# Reshaping a nanobody against a Dysosmobacter DUF739 protein

The starting design is a nanobody (VHH) that rests all three CDR loops and one framework residue against helices and loops of its target, a DUF739 family protein from Dysosmobacter. Every structure and binding effect here is computed, not measured.

Target: MKIPRYGKLSARLRELGLSQTDLAYALHLSPGAISQRMQGNTAWNIEEMYRTMELCRISPEEMHIYFPDPATQRGRRSA

Starting nanobody: QVQLQESGGGLVQAGGSLRLSCAASGSISSFSLLGWYRQAPGKEREQVAGISSNGLTFYADSVKGRFTISRDNDTVYLQMNSLKPEDTAVYYCAAKVARTSPSSRPRRYWGQGTQVTVSS

Computed backbone of the complex, before any changes:
Amino acid sequence: MKIPRYGKLSARLRELGLSQTDLAYALHLSPGAISQRMQGNTAWNIEEMYRTMELCRISPEEMHIYFPDPATQRGRRSA
Amino acid sequence: QVQLQESGGGLVQAGGSLRLSCAASGSISSFSLLGWYRQAPGKEREQVAGISSNGLTFYADSVKGRFTISRDNDTVYLQMNSLKPEDTAVYYCAAKVARTSPSSRPRRYWGQGTQVTVSS
């Protein structure tokens, strides 16, 4: 069973009433490009992460929750 | 419940300017995104500009450098400069509001729209 790497980010978007299309617009990316990032198929650059955090009211201290390392995500899910 | 009311539309010559306003009646204190959209006859509604609750702004490529979104308390503005006939559309204000509890759903509100017509 696979757990999405960006599941917490997806949940945050839903909580805020935002769509991936809103995020694409804010990052100057296509909806497909955002979908690829959210699926873990393409990497986020630092500028994209910070703009996402600004849009989603995510503090720097919370960055690892929403943009987890794959190894960290595996360990964290056991908690 | 939130109601949004646009104003400031009208007829203007190409190269001119207009300033749209959107006033909220009701609470939008938990908004996530305020934005402007437009729809020309026979076309789909498109995003024009957005402003987040913490002031992040963003724009469609077609208006970047000409339009400026801003917010003052409960009013959001769209300053439209160097207007072109292609900017002719009904302009809509929208608010996306976070859910207030785990059992509620996020809310999306639209204004009635204001016509902007740019003549040659």

Numbering is sequential along each chain, and residues are the nanobody's unless marked as the target's. CDR1 covers target Leu16, Leu18 and Asp22. CDR2 reaches target Tyr25, Ala26, Glu54, Leu55 and Arg57, while CDR3 meets target Glu15, Leu16, Gly17 and Asp22.

## S32I+S53E+F58T

Problem: What happens when two serines grow and Phe58 shrinks?

Solution: The predicted loss is large, and no reliable pose emerges. Ser32 hydrogen-bonded to the backbone of target Leu16, Ser53 bonded to target Arg57, and Phe58 lay against target Tyr25 and Ala26. Any of the three could matter.

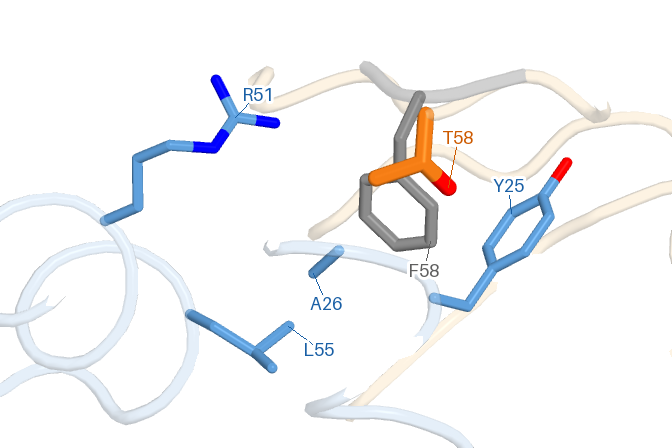
F58T overlaid on the earlier pose near target Tyr25 and Ala26, with the old side chain gray, the new orange and the target blue. These views use one predicted model apiece and draw its polar contacts as dashes; the description keeps to bonds found in a majority of the models.

## S32D+S53D

Problem: Can aspartates replace both serines?

Solution: This variant is expected to be a far weaker binder, and its placement is uncertain. Asp53 might in principle pair with target Arg57, but Asp32 would bring charge beside the greasy target Leu16 and Leu18.

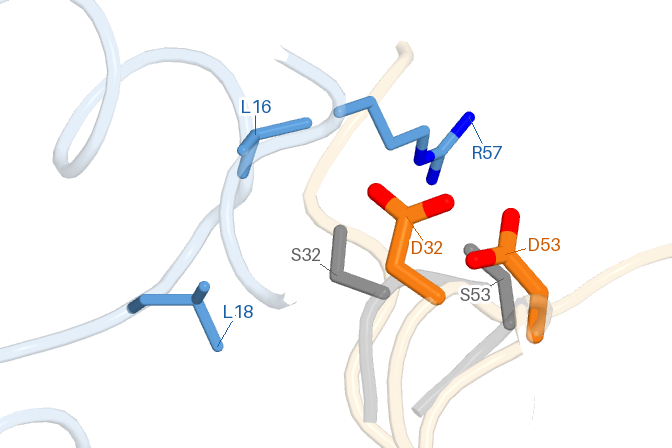
S32D+S53D overlaid on the earlier pose near target Leu16, Leu18 and Arg57.

## S32V+L56R+F58V

Problem: How do two valines and an arginine fare?

Solution: They are predicted to be strongly deleterious, with no dependable pose. Valine lacks both the hydroxyl of Ser32 and the ring of Phe58, and arginine adds charge where Leu56 touched target Glu54 and Leu55.

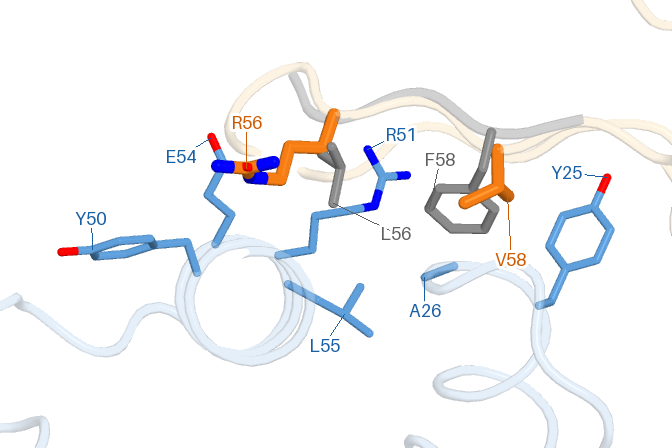
L56R+F58V overlaid on the earlier pose near target Tyr25, Glu54 and Leu55.

## L33E+L56Y+F58A

Problem: What follows from changing three hydrophobic contacts?

Solution: A large loss is predicted, and the docking is unresolved. Leu33 sat against target Leu18 and Asp22, which might repel a glutamate. Position 56 also gains bulk as position 58 loses it, so the cause is unclear.

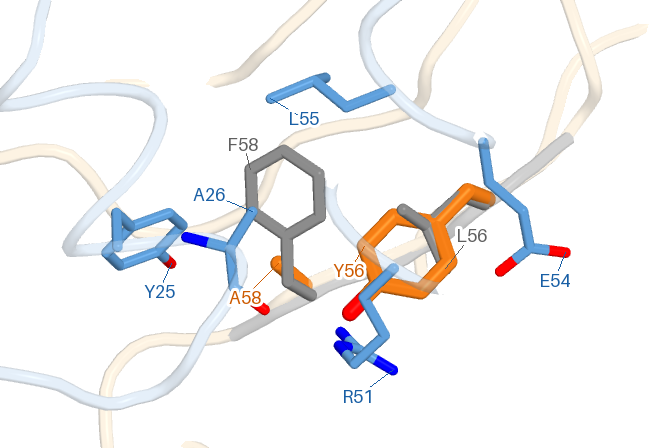
F58A+L56Y overlaid on the earlier pose near target Tyr25, Ala26 and Leu55.

## S104A

Problem: Does this CDR3 hydroxyl matter?

Solution: Removing it is predicted to be neutral. Neither serine nor alanine keeps a lasting contact with the target, and the starting design stays.

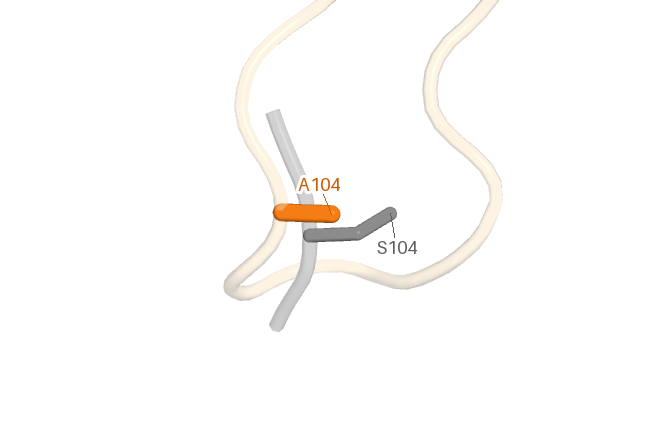
S104A, with no target residue close enough to draw.

## S53D+F58G+R99L

Problem: What do aspartate, glycine and leucine do here?

Solution: A weaker binder is expected, without a trustworthy pose. Glycine leaves no side chain to meet target Tyr25. The variant also alters the bond donor or acceptor facing target Arg57 and replaces Arg99, which lay along target Glu15.

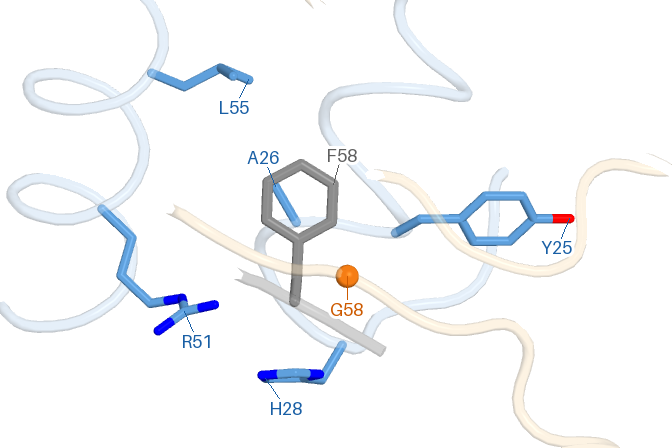
F58G near target Tyr25 and Ala26.

## N54K

Problem: How does lysine fare beside target Glu54?

Solution: No real change in binding is predicted, so it is not kept. Asn54 hydrogen-bonded to that glutamate's backbone, whereas lysine only grazes the residue and forms no salt bridge. Leu56 also loses touch with target Leu55.

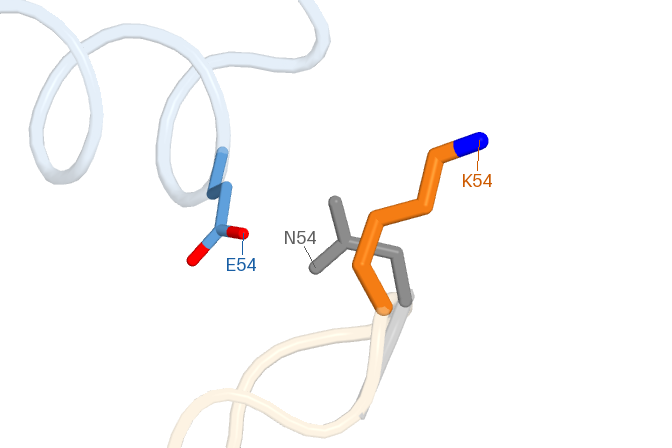
N54K beside target Glu54.

## K96Y

Problem: Can tyrosine stand in for Lys96?

Solution: This single substitution is predicted to be severely deleterious, leaving no convincing pose. Lys96 formed a salt bridge with target Asp22. Uncharged tyrosine cannot, which suggests that the pair anchors the interface.

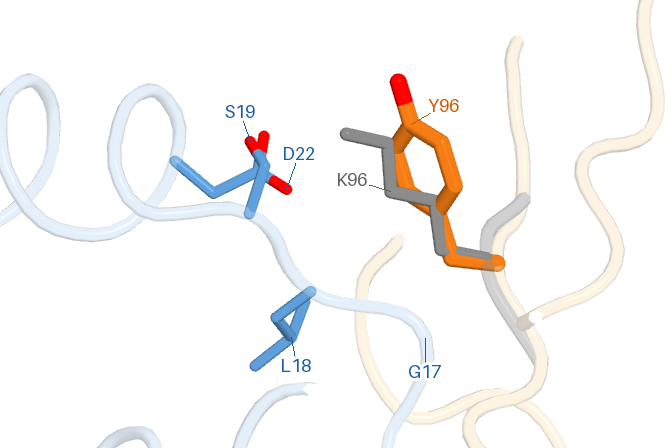
K96Y overlaid on the earlier pose near target Leu18 and Asp22.

## N54T+V97F

Problem: What comes of threonine in CDR2 and phenylalanine in CDR3?

Solution: The pair brings a predicted gain and becomes the best design so far. Thr54 keeps the bond to the backbone of target Glu54. Phe97 brushes target Leu16, as valine did, and now target Gly17, while Arg99 stops leaning on target Glu15. These small shifts single out neither substitution.

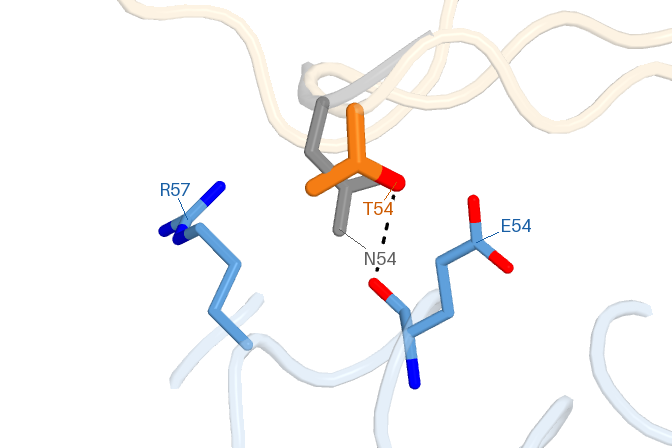
N54T near target Glu54 and Arg57.

## L56V+R108K

Problem: How do two conservative substitutions fare?

Solution: Together they are predicted to be deleterious. Leu56 spanned target Arg51, Glu54 and Leu55, but the shorter valine reaches only the glutamate. Lys108 loses arginine's faint touch on target Gly17. A Thr57 backbone bond to target Arg51 and renewed contact between Arg99 and target Glu15 apparently do not compensate.

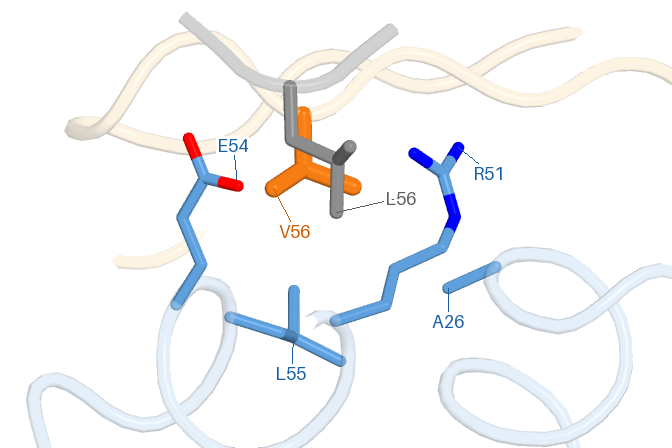
L56V near target Arg51, Glu54 and Leu55.

## T54H

Problem: Does histidine suit position 54?

Solution: The variant is expected to be a weaker binder. Histidine rests against target Arg57 and gives up threonine's bond to the backbone of target Glu54. Since lysine lost that bond at little predicted cost, the ring's fit may also matter.

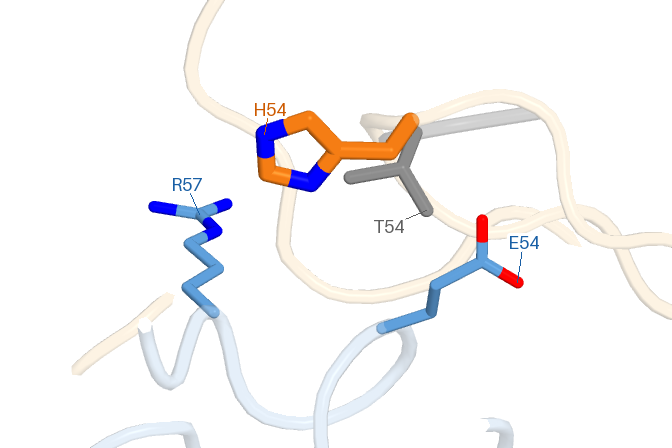
T54H near target Glu54 and Arg57.

## L56M+F97P

Problem: What do methionine and proline change?

Solution: They bring a large predicted loss. Both keep their predecessors' contacts, Lys96 gains a bond to the backbone of target Gly17, and Arg108 gains a salt bridge to target Asp22. The contacts do not explain this outcome.

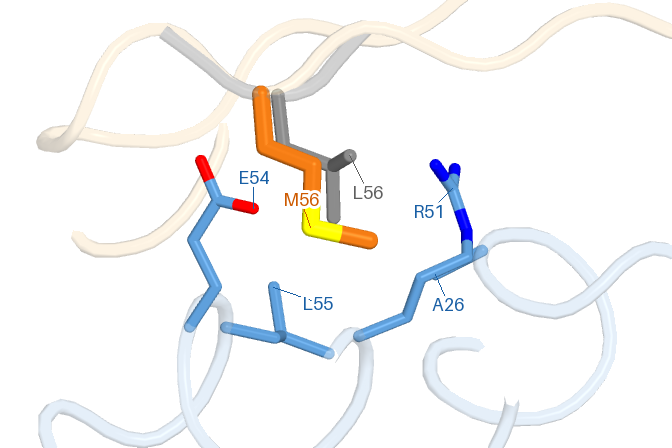
L56M near target Arg51, Glu54 and Leu55.

## L33Y+F97L+R99Q

Problem: How does a larger residue at 33 combine with two CDR3 substitutions?

Solution: A much weaker binder is expected, with no settled pose. Tyrosine may crowd target Leu18 and Asp22. Arg99 had come to lie against target Arg14 and bond to its backbone, which glutamine may not reproduce. Phe97 made only glancing contact.

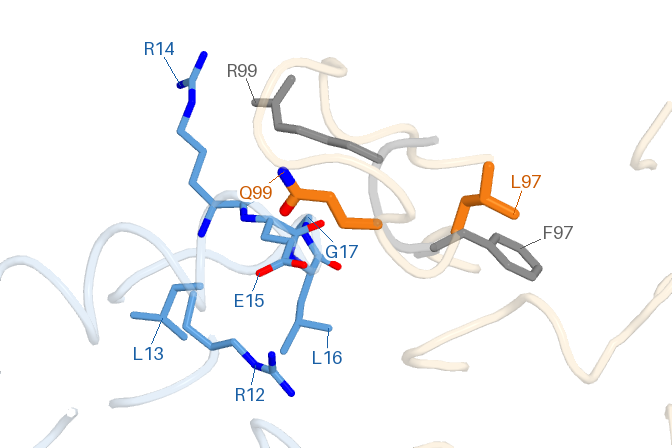
R99Q+F97L overlaid on the earlier pose near target Arg14, Glu15 and Leu16.

## T100R

Problem: What does arginine do at position 100?

Solution: It is predicted to be beneficial and joins N54T+V97F in the best design so far. Neither residue steadily touches the target, but the backbone of Pro102 now hydrogen-bonds to target Arg14. The effect may be indirect, through the shape of CDR3.

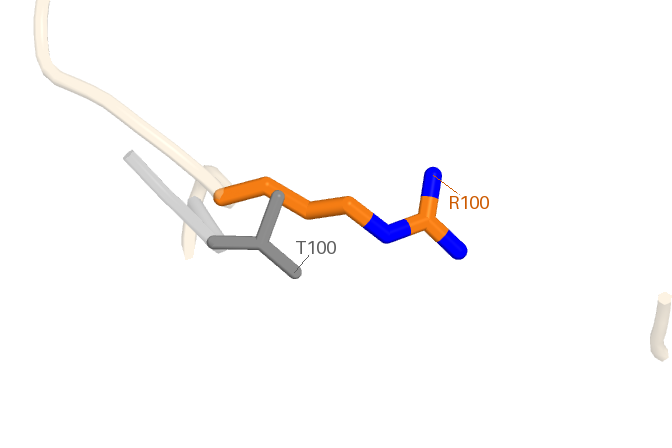
T100R, with no target residue close enough to draw.

## T54R+L56V

Problem: How does arginine pair with valine in CDR2?

Solution: The predicted loss is large. Arg54 forms a salt bridge with target Glu54, but drops the backbone bond and lies against the like-charged target Arg57. Val56 again misses target Leu55. A new salt bridge need not improve a design.

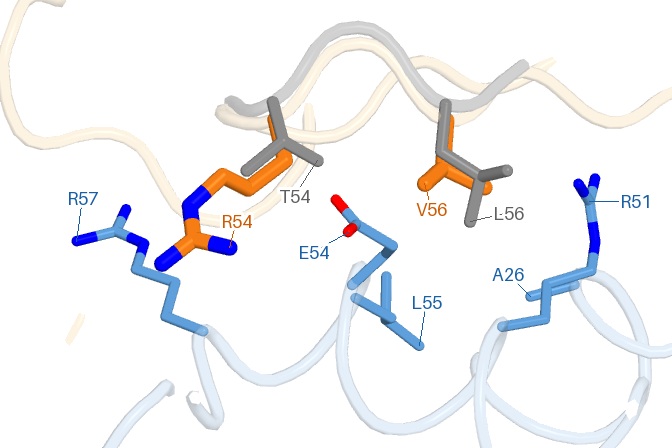
L56V+T54R near target Glu54, Leu55 and Arg57.

## S53N+A98L

Problem: Is there room to enlarge two small residues?

Solution: Doing so is predicted to be highly deleterious, and the pose becomes uncertain. Ser53 bonded to target Arg57 and Ala98 nestled against target Leu16, so either replacement may crowd a close fit.

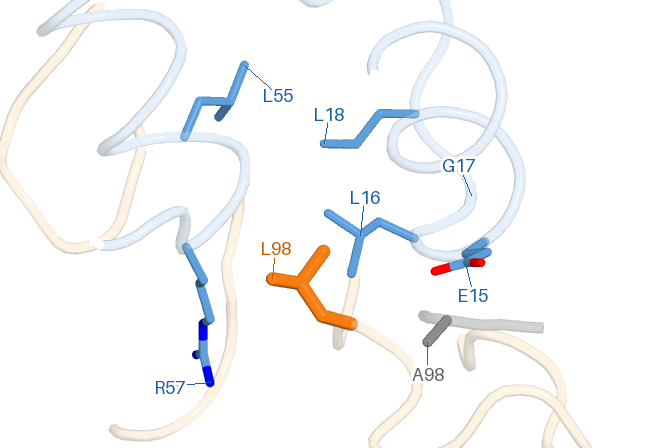
A98L near target Leu16 and Arg57.

## L33R+F58L

Problem: What happens with arginine at 33 and leucine at 58?

Solution: This is expected to be a far weaker binder, with no reliable docking. Arginine could favor target Asp22 but is a poor partner for target Leu18. Leucine stays hydrophobic, yet offers target Tyr25 no aromatic face.

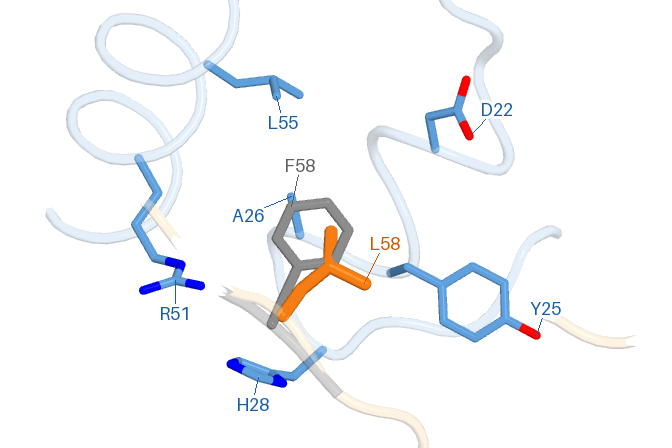
F58L overlaid on the earlier pose near target Tyr25 and Ala26.

## A98P+R105P+R108H

Problem: How does CDR3 respond to two prolines and a histidine?

Solution: A gain is predicted, and all three enter the best design so far. Pro98 keeps alanine's contact with target Leu16, and position 105 stays clear of the target. His108 bonds to the backbone of target Gly17, where arginine no longer made steady contact. Lys96 gains target Leu18 as Leu56 loses target Leu55. The prolines may stiffen the loop, but no substitution is tested alone.

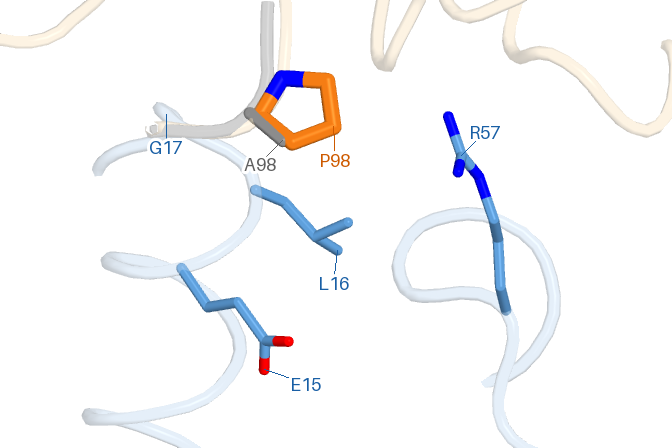
A98P near target Leu16 and Gly17.

## R99Y

Problem: Can tyrosine replace an arginine that faces a like charge?

Solution: The swap is predicted to be deleterious. Tyr99 keeps the backbone pairing with target Glu15 and touches target Gly17, but loses the packing and hydrogen bond with target Arg14. Those contacts apparently outweigh any repulsion between the arginines.

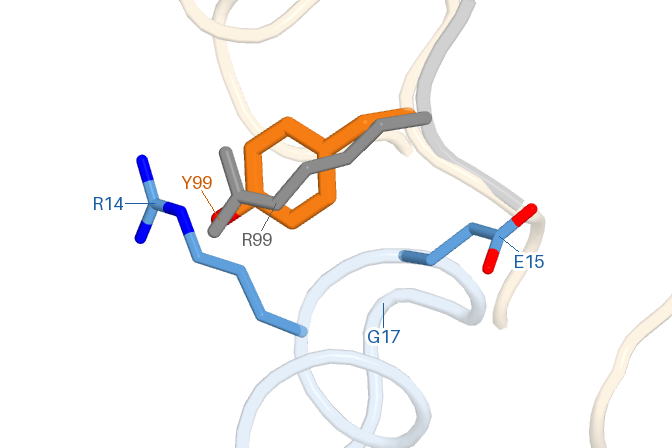
R99Y near target Arg14, Glu15 and Gly17.

## The final design

The best design overall carries N54T+V97F+A98P+T100R+R105P+R108H. It is expected to be a far stronger binder than the start, and its interface is modelled with confidence.

Final nanobody: QVQLQESGGGLVQAGGSLRLSCAASGSISSFSLLGWYRQAPGKEREQVAGISSTGLTFYADSVKGRFTISRDNDTVYLQMNSLKPEDTAVYYCAAKFPRRSPSSPPRHYWGQGTQVTVSS

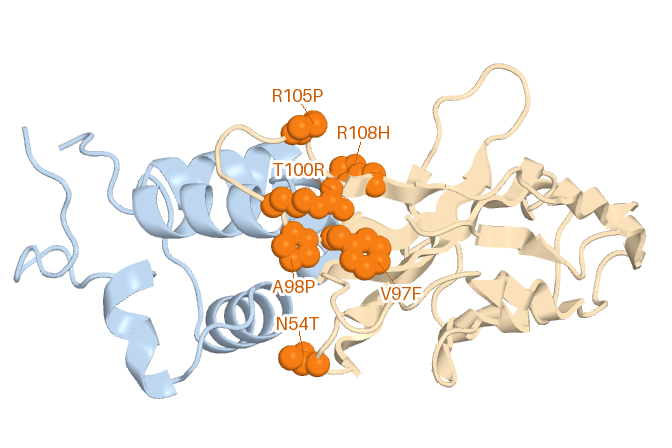
The final complex, with the target pale blue, the nanobody pale orange and the substituted side chains as orange spheres.

## What this target wants

The predictions favor a positive charge at 96, where lysine pairs with target Asp22, and arginine at 99 against target Arg14. They also favor keeping the small, hydrogen-bonding Ser32 and Ser53 for target Leu16 and Arg57, Leu33 against target Leu18, Leu56 along the helix bearing target Glu54, and aromatic Phe58 against target Tyr25. Those five were changed only in combinations, so their individual weights are uncertain.

Bonds to the target's backbone recur in the favored designs, with Thr54 reaching target Glu54 and His108 reaching target Gly17. Position 98 appears to suit a compact residue, and CDR3 can matter even without direct contact, as Arg100 shows. The predictions argue against tyrosine at 96 or 99, histidine at 54, shrinking Phe58, and adding charged residues to CDR1 or CDR2 merely because an opposite charge lies nearby.